The target is a GntR family transcriptional regulator from Bacillota.

Target sequence: MIVTIDFNSDEAIYIQLRNQIILGIATSEIREGDNLPSVRELAENIGINMHTVNKAYTILKQEGFVKLDRRRGAVIALDYDKIAAIAELKSQMRVILAQAICKDISCEEIHELMDSIMREFSSDSR

Starting minibinder sequence: MTKEELIEELAKIFKEAYKSPEEQKYIDEEVKKNKKNSKKHDKLFFTLTLPPGSKKKLNEKFIKKLRKFEKEHEEAFRANGVIVIIPSAKKKQ

All structures and effects on binding described here were computed, with outcomes based on how a predictive model rated each interface.

## Leu66 to Phe

Changing the binder's Leu66 to Phe weakened predicted binding. From the third helix, leucine had only grazed the target's Ile2, and phenylalanine rested against it more fully. However, binder Glu70 lost contact with that same isoleucine, and binder Ile86 with target Thr4. The bulky ring may have crowded its neighbors.

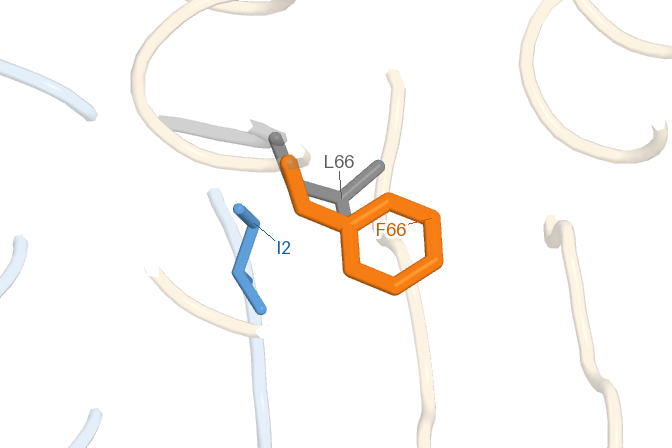
Binder Leu66 to Phe beside target Ile2, with the old side chain gray, the new one orange and target residues blue. Here and below, any dashes link polar atoms that lie close in one sampled model; only those that persist from model to model count as bonds in the text.

## Lys43 to Phe

With binder Lys43 changed to Phe, predicted binding was stronger. This loop residue had met only the target's Pro37, whereas the ring lay along Asn35, Leu36 and Pro37. A broad, nonpolar face probably suited this target loop better than a flexible, charged chain. The variant became the parent sequence.

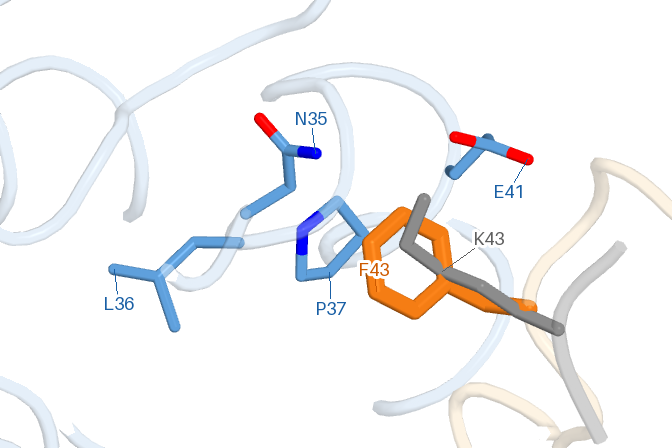
Binder Lys43 to Phe near target Asn35, Leu36, Pro37 and Glu41.

## Phe43 to Leu, Glu70 to Trp

The modelled interface deteriorated when binder Phe43 became Leu and Glu70 became Trp. Leucine reached only the target's Pro37. In the third helix, tryptophan removed a like-charge pairing with target Glu29 and hydrogen-bonded to its backbone, but gave up glutamate's bond to the Met1 backbone and its contact with Ile2. The binder also shifted, making the two effects hard to separate.

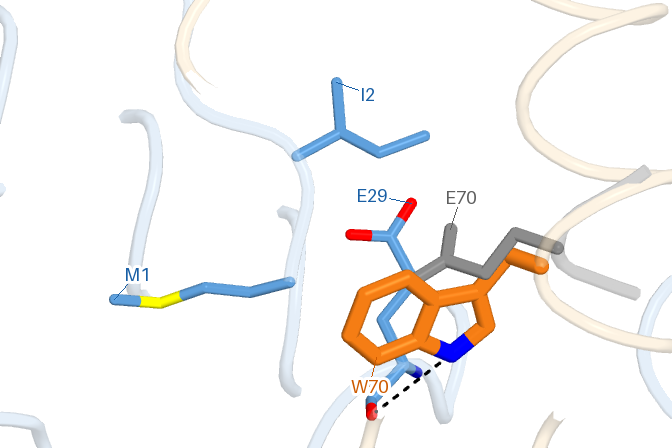
Binder Glu70 to Trp near target Met1, Ile2 and Glu29.

## Phe45 to Lys, Arg67 to His

Substituting binder Phe45 with Lys and Arg67 with His reduced predicted binding. On the first strand, phenylalanine had covered the target's Pro37, Glu41 and Asn45, while lysine touched only Asn45. Histidine, in the third helix, stayed against target Ile2 but lost arginine's salt bridge to Glu29. Either the reduced nonpolar coverage or the missing charge pair could have been responsible.

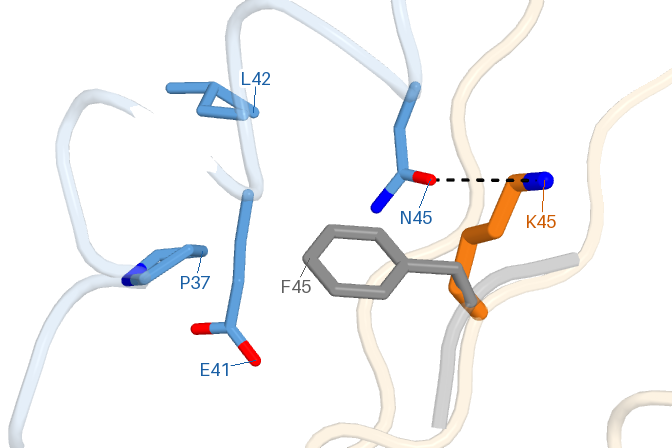
Binder Phe45 to Lys near target Pro37, Glu41, Leu42 and Asn45.

## Phe45 to Tyr, Glu70 to Ile

Binder Phe45 to Tyr, combined with Glu70 to Ile, was expected to hurt. Tyrosine kept the ring's contacts and added a hydrogen bond to target Glu41. Isoleucine lay against target Met1 and Ile2 but could not hydrogen-bond through its side chain. The binder moved, and its Val82 lost a backbone bond to Met1, as in the Trp70 variant. This suggested that Glu70 helped hold that end of the interface in place.

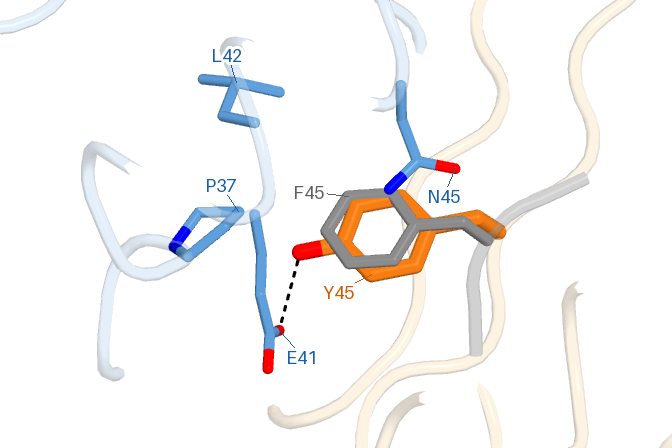
Binder Phe45 to Tyr near target Pro37, Glu41, Leu42 and Asn45.

## Val82 to Lys

Predicted binding was far weaker after binder Val82 was changed to Lys. This second-strand residue kept its backbone bond to target Met1 and newly reached Asp34, but binder Glu70 lost its close fit with target Glu29, and binder Ile85 with target Asn45. Those changes hardly explained so large a drop. Valine's branched shape favors strands, which may have mattered here.

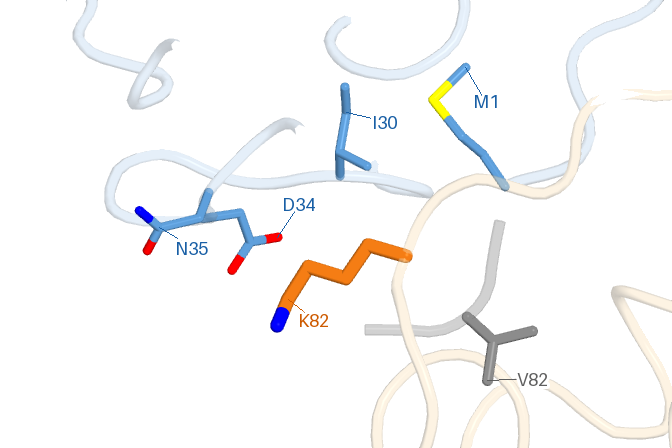
Binder Val82 to Lys near target Met1, Ile30, Asp34 and Asn35.

## Gly81 to Lys, Pro87 to Arg

Changing binder Gly81 to Lys and Pro87 to Arg improved predicted binding. Loop position 81 had no lasting target contact in either form. On the second strand, arginine kept proline's contact with target Phe7, extended to Ile46 and hydrogen-bonded to its backbone. Elsewhere, binder Glu75 gained a salt bridge to target Arg31. Arginine's long reach seemed the likelier source of the gain, though it was not tested alone. Both substitutions entered the parent sequence.

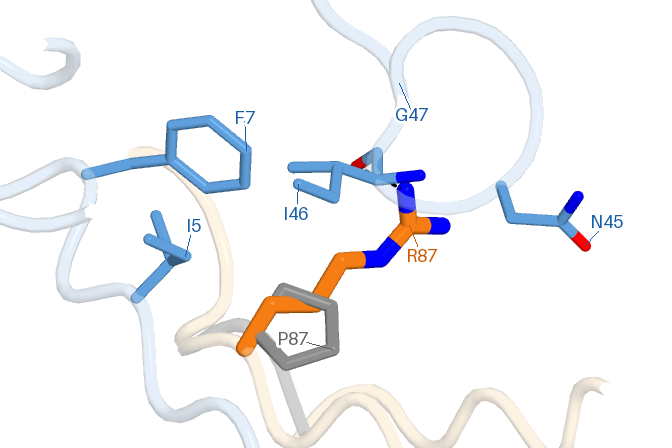
Binder Pro87 to Arg near target Ile5, Phe7, Asn45, Ile46 and Gly47.

## Leu66 to Glu, Ala89 to Glu

A variant with binder Leu66 to Glu and Ala89 to Glu had weaker predicted binding. Glu66 still touched target Ile2, and loop residue 89 kept its backbone hydrogen bond to target Asn8. A charge against nonpolar Ile2 was a plausible cost, and binder Glu70 also lost contact with that residue.

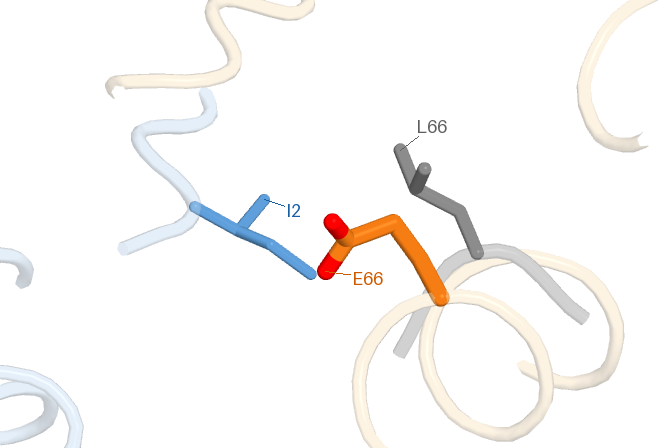
Binder Leu66 to Glu beside target Ile2.

## Ile63 to Leu, Ser88 to Asn

Binder Ile63 to Leu and Ser88 to Asn left predicted binding essentially unchanged. In the third helix, leucine brushed target Thr4, where isoleucine had made no consistent contact. At the end of the second strand, asparagine retained serine's hydrogen bonds to target Asp6 and the Phe7 backbone, though the backbone pairing with Ile5 disappeared. Another small polar residue apparently served here, but the parent sequence was kept.

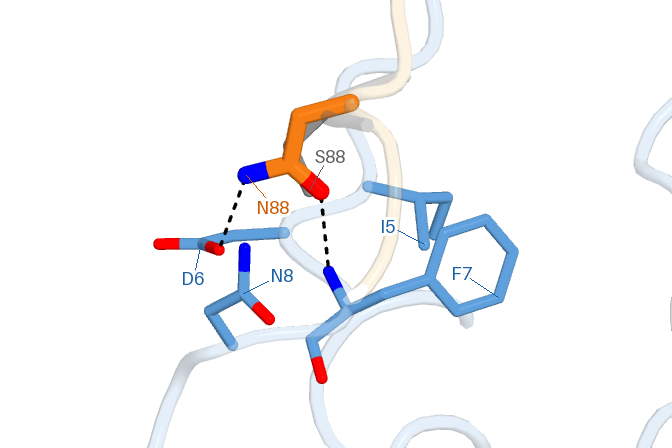
Binder Ser88 to Asn near target Ile5, Asp6, Phe7 and Asn8.

## His41 to Ser, Ile63 to Leu

The modelled interface was about the same with binder His41 changed to Ser and Ile63 to Leu. Unlike histidine, the loop serine hydrogen-bonded to target Glu41, while leucine again skimmed target Thr4. A new hydrogen bond can be worth little when it merely replaces bonds to water. Neither substitution was retained.

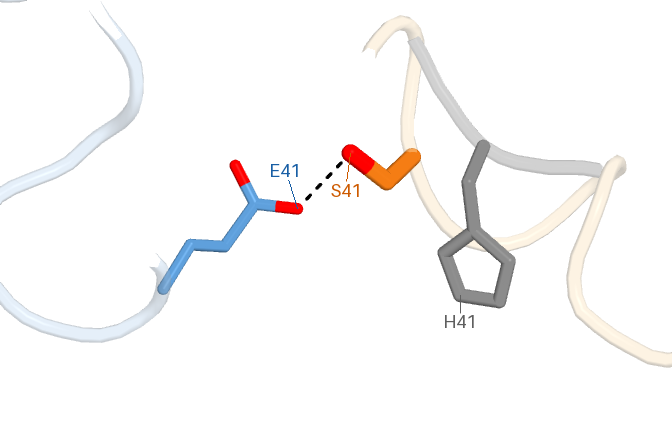
Binder His41 to Ser beside target Glu41.

## Phe45 to Tyr, Arg78 to Leu

Pairing binder Phe45 to Tyr with Arg78 to Leu made little difference to predicted binding. Tyrosine again hydrogen-bonded to target Glu41. In the fourth helix, leucine stayed against target Arg31 and removed a like-charge pairing with it, but forfeited the Asp34 salt bridge and the Glu29 contact. Gains and losses may have cancelled, and the parent sequence stood.

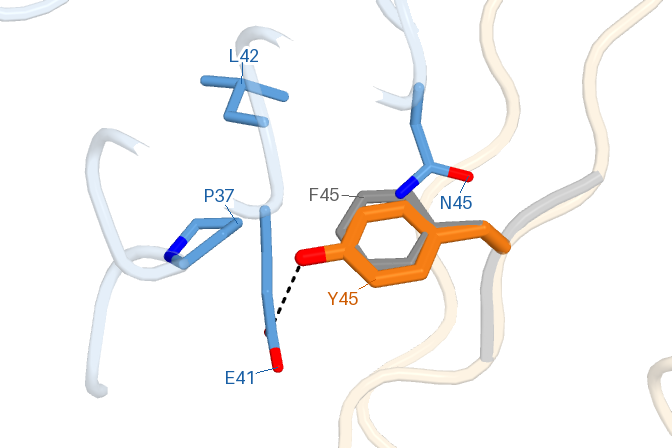
Binder Phe45 to Tyr alongside target Pro37, Glu41, Leu42 and Asn45.

## Arg87 to Lys, Lys90 to Pro

Predicted binding was reduced by binder Arg87 to Lys together with Lys90 to Pro. Lys87 reproduced arginine's contacts with target Phe7 and Ile46, including the hydrogen bond. In the following loop, proline lost Lys90's contact with Phe7 and only grazed target Asn8. The short, rigid proline therefore seemed the likelier cause.

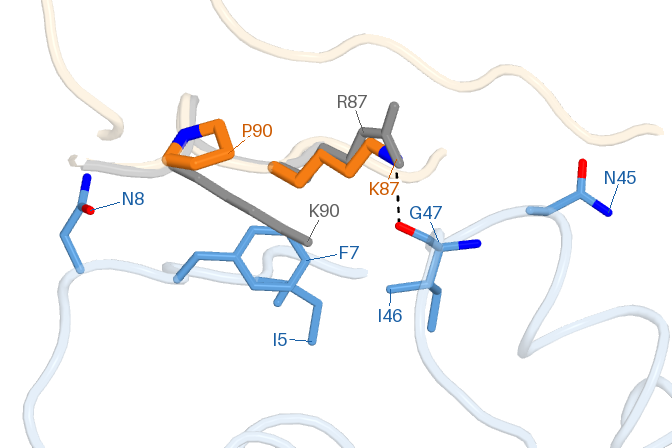
Binder Arg87 to Lys and Lys90 to Pro near target Ile5, Phe7, Asn8, Asn45, Ile46 and Gly47.

## Phe43 to Lys, Glu74 to Leu

Returning binder Phe43 to Lys while changing Glu74 to Leu weakened predicted binding. Position 43 again reached only target Pro37, consistent with the ring's earlier benefit. In the fourth helix, leucine traded a salt bridge to target Arg31 for glancing contacts with Ser28, Glu29 and Arg31. Binder Glu75 lost its bridge to Arg31 too.

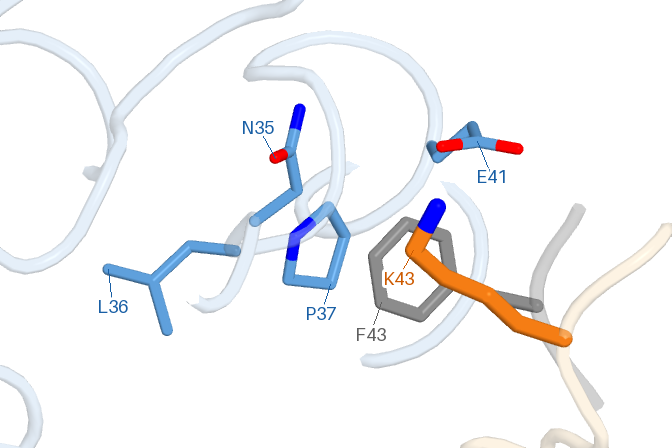
Binder Phe43 to Lys near target Asn35, Leu36, Pro37 and Glu41.

## Glu74 to Ser, Ile85 to Phe

With binder Glu74 changed to Ser and Ile85 to Phe, predicted binding held roughly steady. Serine gave up the salt bridge to target Arg31. On the second strand, phenylalanine kept isoleucine's contacts with target Asn45 and Ile46 and extended to Val3 and Leu42. Either the added nonpolar contact offset the lost bridge, or neither mattered much. The variant was not carried forward.

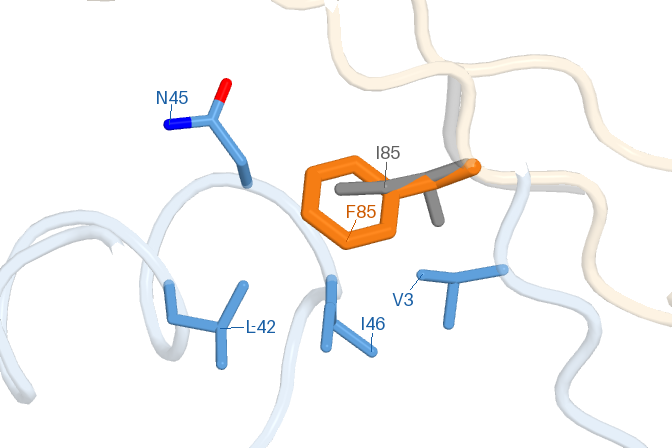
Binder Ile85 to Phe near target Val3, Leu42, Asn45 and Ile46.

## Asn37 to Gln, Phe45 to Ile

The modelled interface improved when binder Asn37 became Gln and Phe45 became Ile. Loop position 37 made no persistent target contact before or after. Isoleucine remained against target Glu41 and Asn45 but no longer reached Pro37, so the contacts did not explain the gain. Its preference for strands may have contributed. Both substitutions joined the parent sequence.

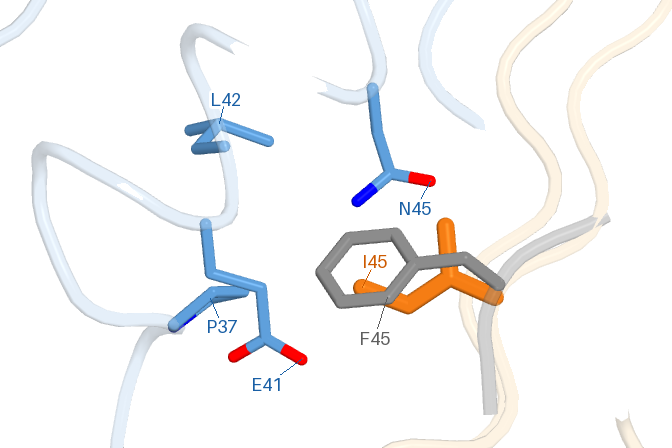
Binder Phe45 to Ile near target Pro37, Glu41, Leu42 and Asn45.

## Phe77 to Val

Replacing binder Phe77 with Val was expected to hurt. From the fourth helix, the ring had lightly touched target Met1, and valine made no regular target contact. Binder Arg67 and Arg78 both lost their interactions with target Glu29, suggesting that the large side chain had helped position the surrounding helices.

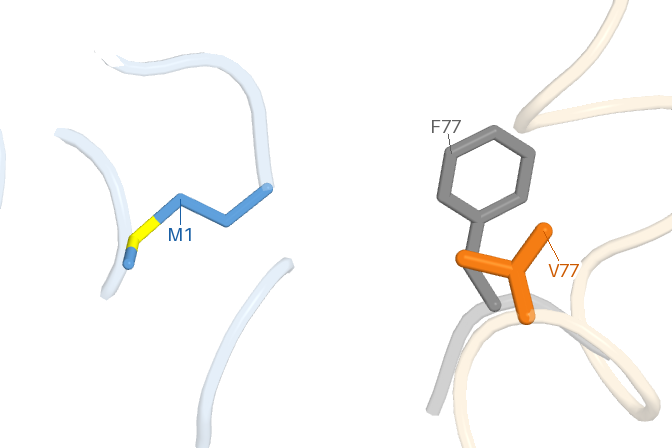
Binder Phe77 to Val beside target Met1.

## Ile63 to Leu

On its own, binder Ile63 to Leu had no clear effect on predicted binding. A faint contact with target Thr4 vanished, as did the salt bridge from binder Arg67 to target Glu29. Neither appeared essential, and the parent sequence kept isoleucine.

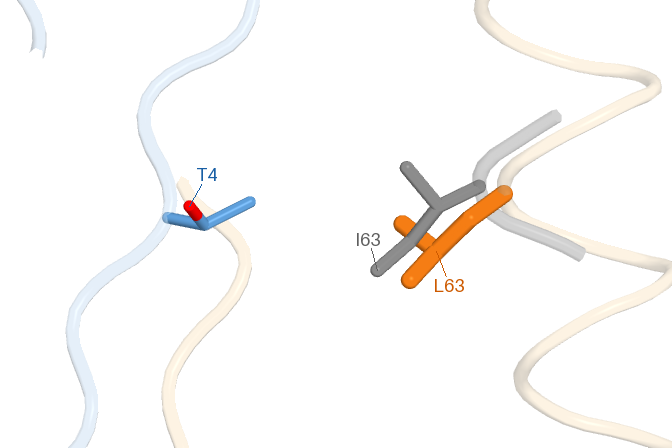
Binder Ile63 to Leu beside target Thr4.

## Leu66 to Val, Lys90 to Pro

Binder Leu66 to Val plus Lys90 to Pro gave weaker predicted binding. Valine still met target Ile2, but proline made only a fleeting contact with target Phe7, which lysine had lain against. This echoed the earlier Pro90 variant, although the smaller residue at 66 could also have contributed.

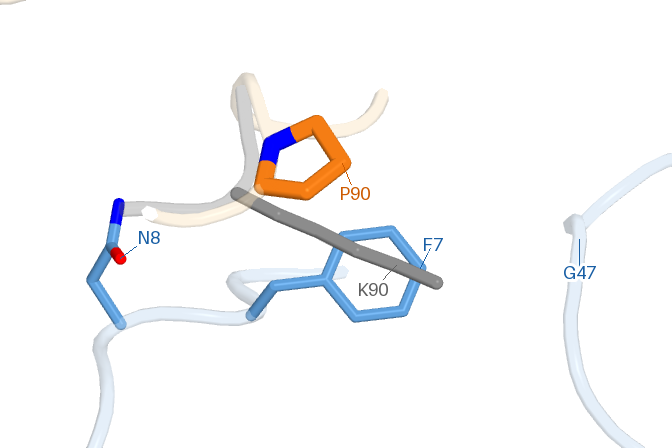
Binder Lys90 to Pro near target Phe7, Asn8 and Gly47.

## What the target wants

The best design carried Asn37 to Gln, Lys43 to Phe, Phe45 to Ile, Gly81 to Lys and Pro87 to Arg. Its interface was confidently modelled, and its predicted binding was far stronger than that of the starting design.

Final sequence: MTKEELIEELAKIFKEAYKSPEEQKYIDEEVKKNKKQSKKHDFLIFTLTLPPGSKKKLNEKFIKKLRKFEKEHEEAFRANKVIVIIRSAKKKQ

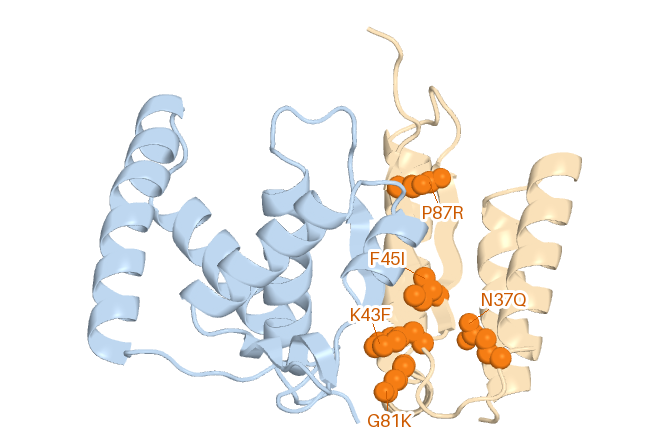
The final complex, with the target pale blue, the binder pale orange and side chains that differ from the start as orange spheres.

The predictions favored a binder strand, Val82 through Ser88, paired backbone to backbone with the target's Met1, Val3 and Ile5. Along it, they favored valine at 82, nonpolar residues at 83 and 85 against target Pro37 and Ile46, and a small polar residue at 88 beside target Asp6. Long side chains at binder 87 and 90 covered target Phe7, with Arg87 also bonding to the Ile46 backbone.

Beyond that strand, the clearest preference was for an aromatic ring at binder 43, lying along target Asn35 to Pro37. The models also favored isoleucine at 45 against target Glu41 and Asn45, leucine at 66 against target Ile2, glutamate at 70 bonding to the target's Met1 backbone, and bulky Phe77 nearby. Individual salt bridges to target Glu29, Arg31 and Asp34 appeared more negotiable.

The predictions argued most strongly against lysine at binder 82, and also against phenylalanine at 66 and valine at 77. On the less certain evidence of paired substitutions, they disfavored proline at 90, a charge at 45 or 66, and nonpolar replacements for Glu70.